User: My target is a bacterial restriction endonuclease type IV Mrr domain-containing protein: MRSSQEIKLHDTIIATLKNLYTNRGAVSVATINDKIPPAFDGVGVDLIIKSQFKMIFKVETESTVTEGSAIHWKQISEKAGLFYLLVPEPLKTEASAIIKQLAIPKIIVSTYRIVDNKLRFGNLP

The starting nanobody is: DVQLVESGGGLVQPGGSLRLSCAASGFTVGDAFMSWFRQAPGKEREFIGAIPAGVDFPYYAVSEKGRFTISRDNSKNTLYLQMNSLRPEDTAVYYCAAHPNTEIDADTKGEYYWGQGTLVTVSS

The predicted pose of the binder on its target:
Amino acid sequence: MRSSQEIKLHDTIIATLKNLYTNRGAVSVATINDKIPPAFDGVGVDLIIKSQFKMIFKVETESTVTEGSAIHWKQISEKAGLFYLLVPEPLKTEASAIIKQLAIPKIIVSTYRIVDNKLRFGNLP
Amino acid sequence: DVQLVESGGGLVQPGGSLRLSCAASGFTVGDAFMSWFRQAPGKEREFIGAIPAGVDFPYYAVSEKGRFTISRDNSKNTLYLQMNSLRPEDTAVYYCAAHPNTEIDADTKGEYYWGQGTLVTVSS
């Protein structure tokens, strides 16, 4: 269960990604915080970004990089094209281990960290 | 200096095959989001498919299923597009594109690099 600080971080990451891809000319960016949140195969996702191609994002925080969350990662990955799982940088190894243990196909792990009060992302398209 | 150079285009008959190459310099293709696009005369640029950084699986646009294969050879720092069963509708300039940024922040726009393109003409 996310703490209030994790909820704020989660929402900040989503807003930051929306701004980033909007500034890159995305046709649409739908987020979990919209009035009508995006869903994929009955599973809530954090962002769907449509440009020349469609990208699906799920953003995890410290308490949600777990096998419980990975059930939903697997559901998304089995039917998605480009699916990015965004995790805290220190938890990349743990996320990768869960992905391997559950044999989750075609999932791309990206990272975030906070440096000098700014979000920094690794392995984004 | 990032540079992408496409090659392998040319004239081919319907039903034929062609392999395009995209030689990269200034970055490692395995560390970048590498993609193929094409632009037919009078049409907008169309996404064909991509290989994300750090993985070995390609992703294809729905419209390109089954005839095109994207691959990468990290030892040659080169991206490939194998095109089979070519049709006149595949006539276009084909572009390689790269997003080599491995770390970005809220104030930094990622950079997307394009080659100059290689022409593929499919006609009898």

How does it sit?

Reply: Its CDR3 loop pairs backbones with a target strand and forms salt bridges, while CDR1, CDR2 and framework aromatics lean on the surface around target Phe53, Leu82 and Ile108. Nothing was assayed; all structures and binding effects are model predictions. Numbering is sequential along each chain, and residues are the binder's unless marked as the target's.

User: What does swapping Phe33 to Tyr and Ile104 to Thr do?

Reply: Phe33 in CDR1 rests against target Phe53, Leu82 and Pro125. Ile104 in CDR3 meets target Leu20 and Leu124 and pairs backbones with target Phe121. Predicted binding is much weaker, with no reliable pose. Both swaps add hydroxyls, which may suit these greasy surfaces poorly.

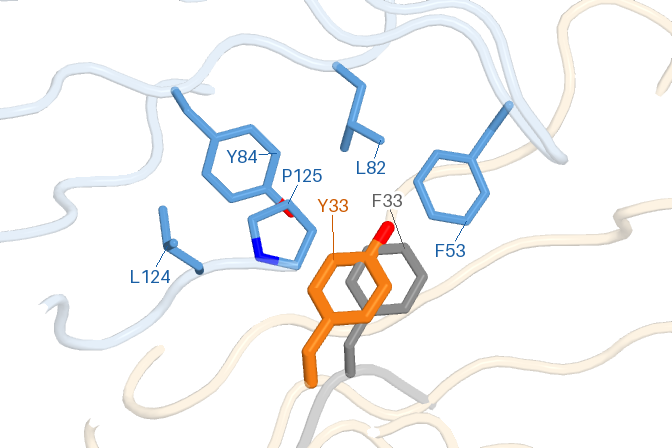
Phe33 to Tyr is shown with target Phe53, Leu82 and Pro125 (old side chain gray, new orange, target blue). In every panel, a dashed line is a polar contact in that particular model; the description keeps to bonds found in a majority of the models.

User: And Phe33 to Pro with Pro52 to Ala?

Reply: Phe33 has those same partners, and Pro52 in CDR2 touches target Ile108. This step is predicted to weaken binding greatly. No clear placement emerges, perhaps because hydrophobic contact is lost.

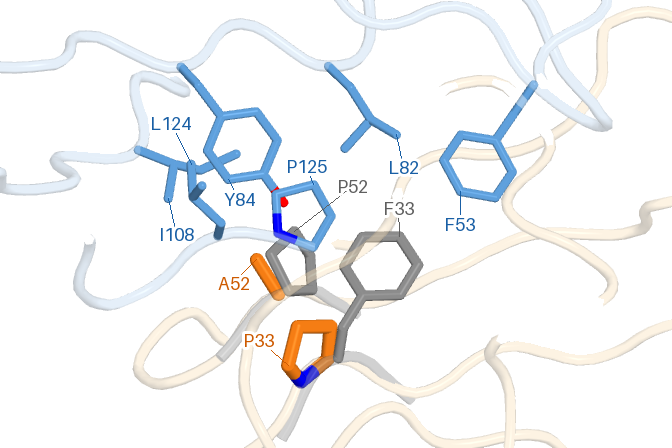
Phe33 to Pro and Pro52 to Ala are overlaid on the earlier pose, with target Phe53 and Ile108.

User: His99 to Gly and Asn101 to Val?

Reply: In CDR3, His99 hydrogen-bonds to target Arg24 and the backbone of target Pro125, while Asn101 grazes target Leu124. Predicted binding is much stronger, making this the best design so far and the base for further swaps. Neither new residue holds a contact, though Val55 now meets target Ile108. The contacts don't readily explain the gain.

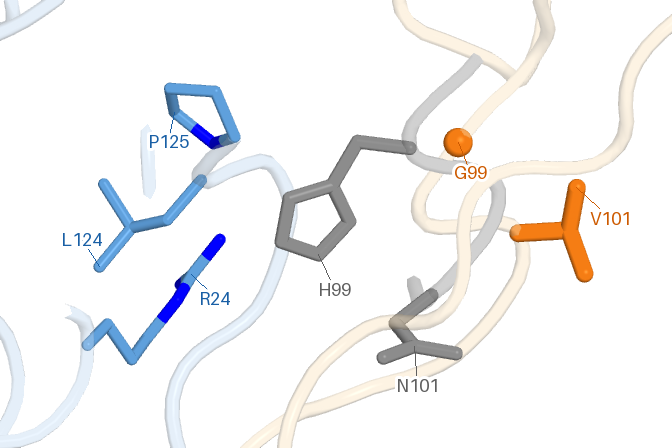
His99 to Gly and Asn101 to Val appear with target Arg24, Leu124 and Pro125.

User: Pro52 to Met and Ile104 to Tyr?

Reply: Pro52 lies against target Ile108, and Ile104 against target Leu20 and Leu124. Predicted binding is far weaker than for the best design so far. The pose is uncertain; the larger side chains may not fit.

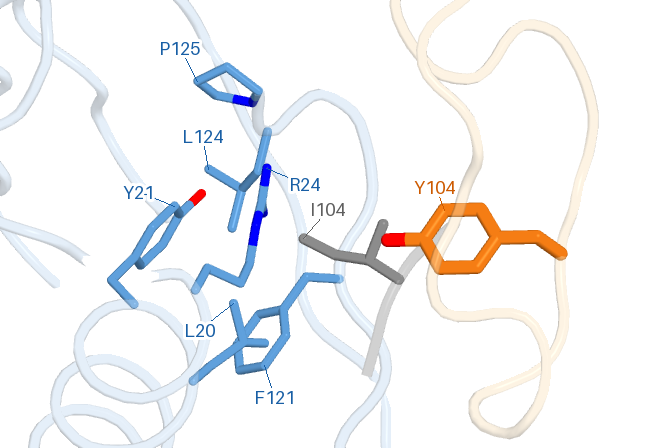
Ile104 to Tyr is overlaid on the earlier pose, with target Leu20 and Leu124.

User: Ile104 to Val with Lys109 to Glu?

Reply: Ile104 contacts those leucines, and Lys109 in CDR3 leans on target Arg24. The pair is predicted to weaken binding sharply, leaving no dependable pose. Valine may underfill its site, but either swap could be responsible.

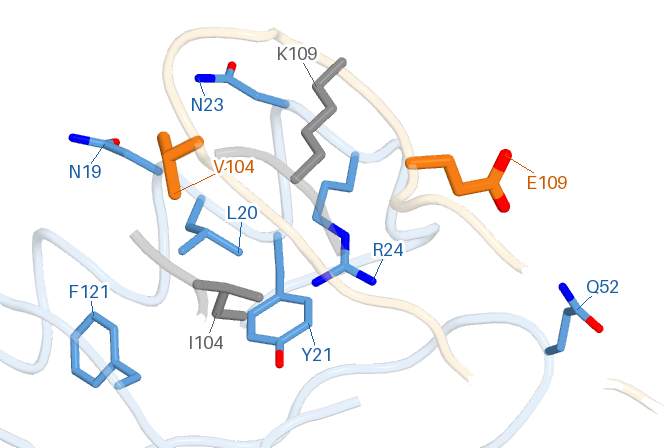
Ile104 to Val and Lys109 to Glu are overlaid on the earlier pose, with target Leu20 and Arg24.

User: What about Phe33 to Leu and Lys109 to Ser?

Reply: Phe33 covers target Phe53, Leu82 and Pro125, and Lys109 reaches target Arg24. Predicted binding is much weaker, and the placement unclear. Smaller side chains may fall short of these partners.

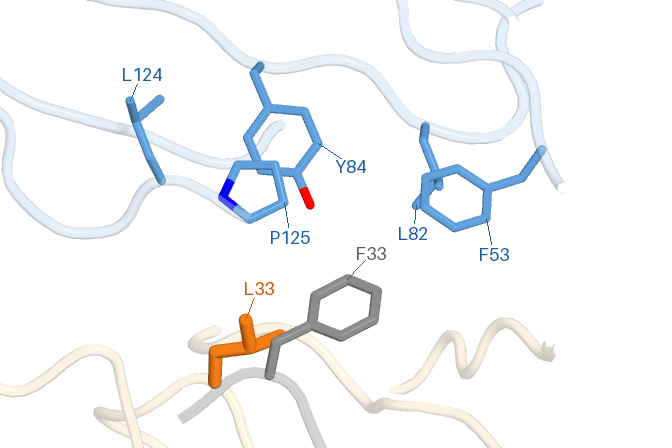
Phe33 to Leu appears with target Phe53, Leu82 and Pro125.

User: Glu103 to Gln and Ala106 to Phe?

Reply: In CDR3, Glu103 forms a salt bridge with target Arg113 and touches target Phe121; Ala106 has no lasting contact. The swaps are predicted to weaken binding greatly, with no settled pose. Losing the charge is a plausible cause, as is the added bulk.

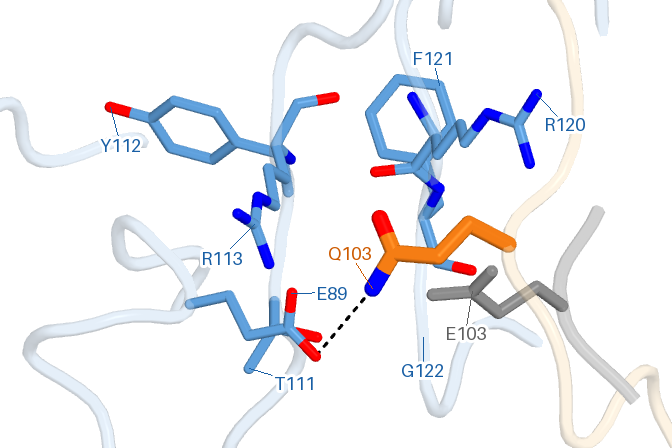
Glu103 to Gln is shown with target Arg113, Arg120 and Phe121.

User: Ala53 to Ser and Tyr112 to Phe?

Reply: Ala53 in CDR2 hydrogen-bonds through its backbone to target Asn123, and Tyr112 in CDR3 skims target Phe53 and Pro125. Predicted binding is stronger, so both swaps carry forward. Ser53 hydrogen-bonds to target Asn123, and Phe112 settles onto target Pro125, perhaps fitting closer without the hydroxyl. Glu103 gains packing against target Arg120, while Val55 loosens from target Ile108.

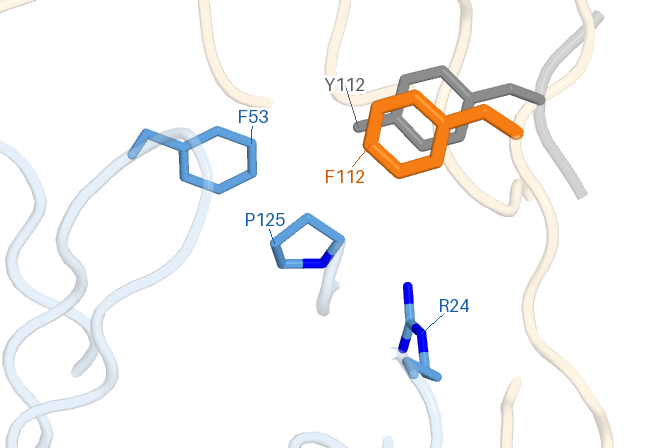
Tyr112 to Phe appears with target Arg24, Phe53 and Pro125.

User: Ile104 to Met and Asp107 to Tyr?

Reply: Ile104 sits against the target leucines, and Asp107 in CDR3 forms a salt bridge with target Lys118. Predicted binding is far weaker, without a trustworthy pose. Altered shape, lost charge or both may be to blame.

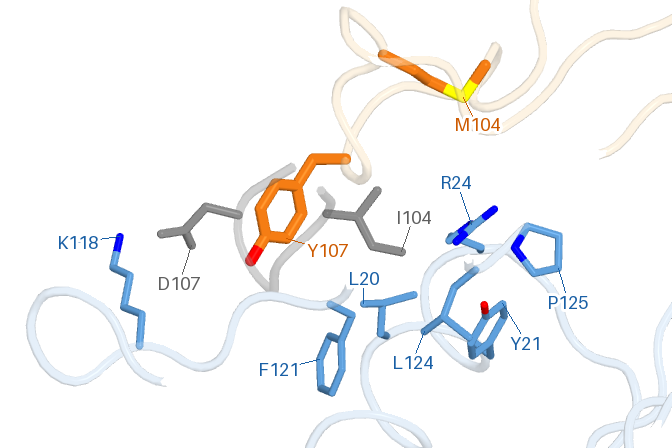
Ile104 to Met and Asp107 to Tyr are overlaid on the earlier pose, with target Leu20 and Lys118.

User: How about Val55 to Ala with Ile104 to Leu?

Reply: Val55 in CDR2 brushes target Ile107 and Ile108, while Ile104 meets both target leucines. This step is predicted to weaken binding. Ala55 holds no contact, and Glu103 stops packing against target Arg120. Leu104 keeps the backbone pairing and target Leu20 but loses target Leu124, suggesting that side-chain shape matters here.

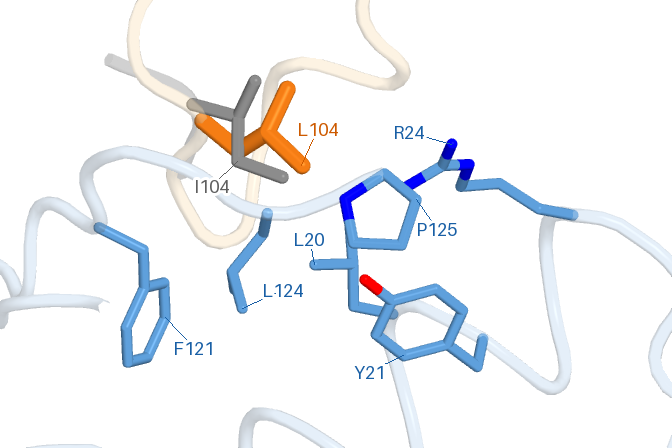
Ile104 to Leu is shown with target Leu20, Phe121 and Leu124.

User: Tyr59 to Phe and Glu103 to Arg?

Reply: Tyr59 in CDR2 rests on target Gly81 and Leu82, and Glu103 bridges to target Arg113 and Arg120. Predicted binding is much weaker, with the pose unresolved. Repulsion between arginines seems likely, though the missing hydroxyl could contribute.

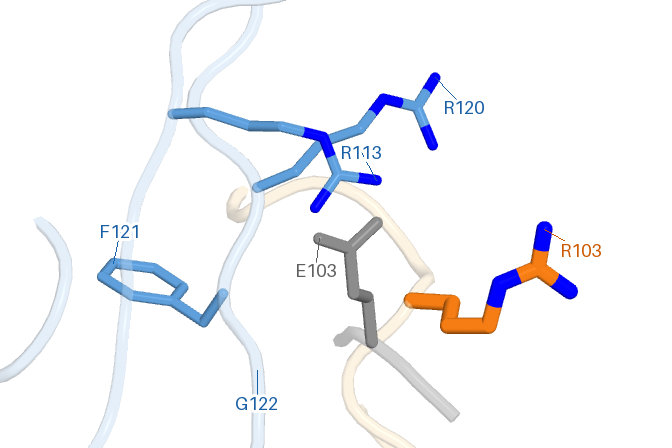
Glu103 to Arg appears with target Arg113 and Arg120.

User: Ser53 to Lys and Asp107 to Lys?

Reply: Ser53 hydrogen-bonds to target Asn123, and Asp107 pairs with target Lys118. The swaps are predicted to weaken binding sharply. No reliable placement remains, possibly because Lys107 turns attraction into repulsion or Lys53 crowds its site.

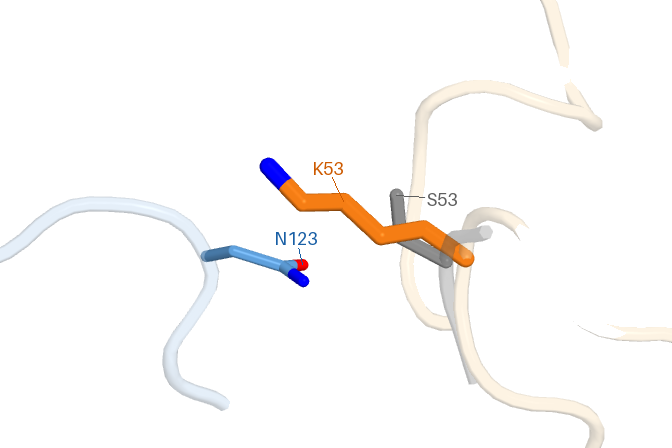
Ser53 to Lys is overlaid on the earlier pose, with target Asn123.

User: Met34 to Thr and Thr102 to Val?

Reply: Neither Met34 in CDR1 nor Thr102 in CDR3 consistently touches the target. Predicted binding is weaker. Their replacements hold no contact either, but Pro100 gains target Leu124 and framework Phe47 loses target Gln52, so the effect may be indirect.

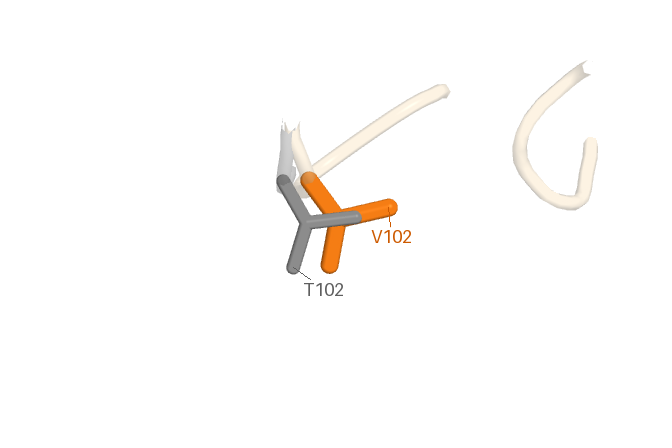
Thr102 to Val is shown with no target residue close enough to draw.

User: Phe57 to Ser with Asp107 to Gly?

Reply: Phe57 in CDR2 lies against target Lys106, and Asp107 bridges to target Lys118. This pair is predicted to weaken binding. Ser57 keeps its partner, but the salt bridge disappears, plausibly contributing. Among other shifts, Ile104 loses target Leu20 and Tyr59 gains target Phe53.

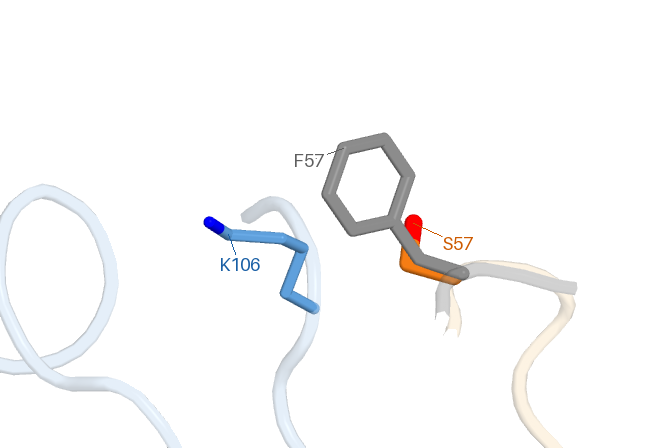
Phe57 to Ser appears with target Lys106.

User: Pro100 to Ser and Phe112 to Met?

Reply: Both CDR3 residues press on target Pro125. Predicted binding is far weaker, and the pose uncertain. Serine may loosen the loop, and methionine lacks a flat face for the target's proline.

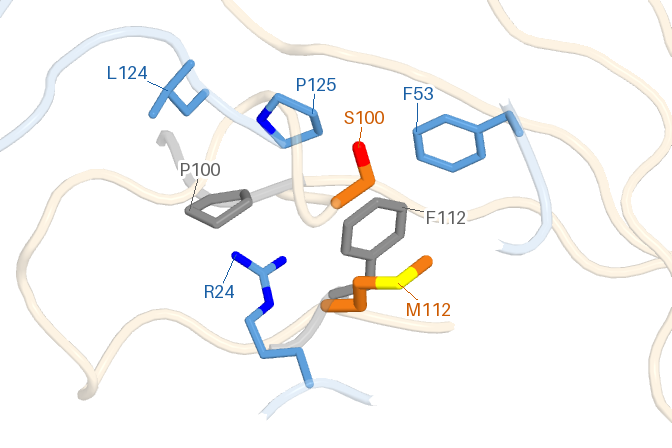
Pro100 to Ser and Phe112 to Met are overlaid on the earlier pose, with target Pro125.

User: Ile104 to Val with Asp105 to Tyr?

Reply: Ile104 touches the target leucines, and neighboring Asp105 touches target Arg120. Predicted binding is much weaker, with no clear placement. Both steps containing Val104 fare alike, casting suspicion on valine without isolating it.

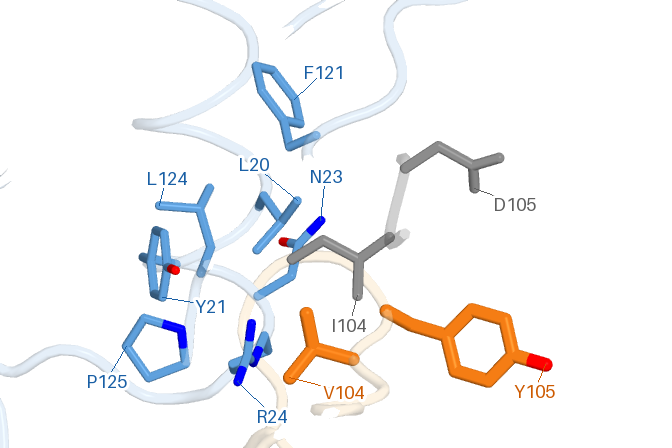
Ile104 to Val and Asp105 to Tyr are overlaid on the earlier pose, with target Leu20 and Phe121.

User: Val101 to Asp and Gly110 to Glu?

Reply: In CDR3, Val101 has no stable contact, and Gly110 just reaches target Arg24. The step is predicted to weaken binding greatly, leaving no dependable pose. These sparse contacts don't explain why.

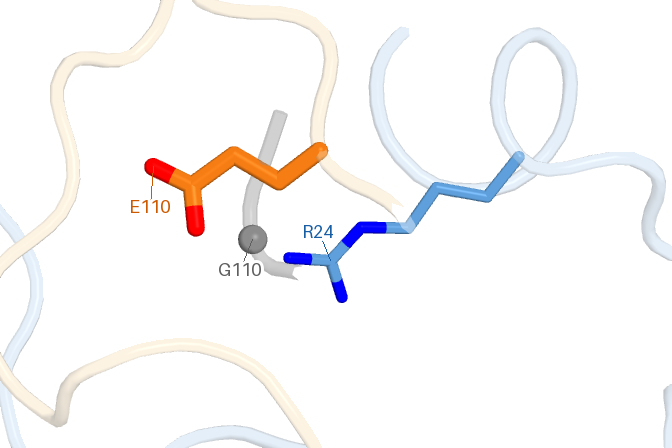
Gly110 to Glu is shown with target Arg24.

User: Gly99 to Phe with Gly110 to Glu?

Reply: Gly99 holds no contact, and Gly110 grazes target Arg24. Predicted binding is stronger, and both swaps are kept. Phe99 rests on target Pro125, a plausible source of the gain, while Glu110 only grazes the arginine. Thr102 pairs backbones with target Asn123, Asp105 bridges to target Lys118, and Trp114 meets target Gln52, though Phe47, Ser53 and Pro100 lose contacts. Since Glu110 is tolerated here, Asp101 looks the likelier problem in the previous step.

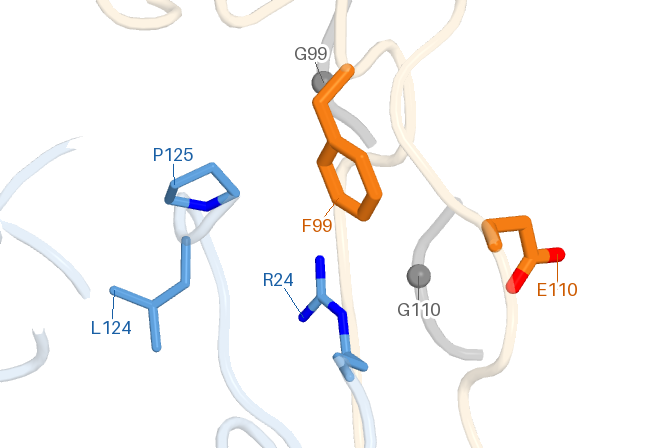
Gly99 to Phe and Gly110 to Glu appear with target Arg24, Leu124 and Pro125.

User: Which design is best overall?

Reply: The one carrying Ser53, Phe99, Val101, Glu110 and Phe112, whose predicted binding is much stronger than the start's: DVQLVESGGGLVQPGGSLRLSCAASGFTVGDAFMSWFRQAPGKEREFIGAIPSGVDFPYYAVSEKGRFTISRDNSKNTLYLQMNSLRPEDTAVYYCAAFPVTEIDADTKEEFYWGQGTLVTVSS

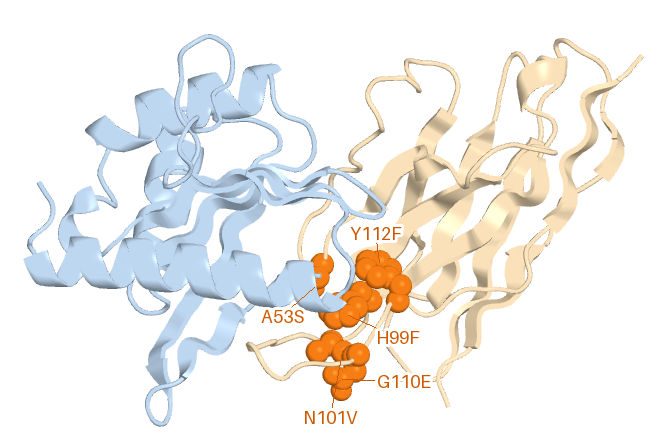
The final complex shows the target in pale blue, the binder in pale orange and changed side chains as orange spheres.

User: What does this target want from a binder?

Reply: The predictions favor a CDR3 that pairs backbones with target Phe121 and Asn123, with isoleucine at 104 against target Leu20 and Leu124. They favor acidic side chains nearby: Glu103 for target Arg113 and Arg120, and Asp105 and Asp107 for target Lys118. Phenylalanines at 33, 99 and 112 surround target Pro125, while Phe37, Phe47 and Tyr59 extend the aromatic cover over target Phe53 and Leu82.

Because swaps come in pairs, individual preferences are inferences. Still, the predictions argue against replacing Phe33, reshaping Ile104, removing or reversing the charges at 103 and 107, giving up Pro52 or Pro100, or placing aspartate at 101.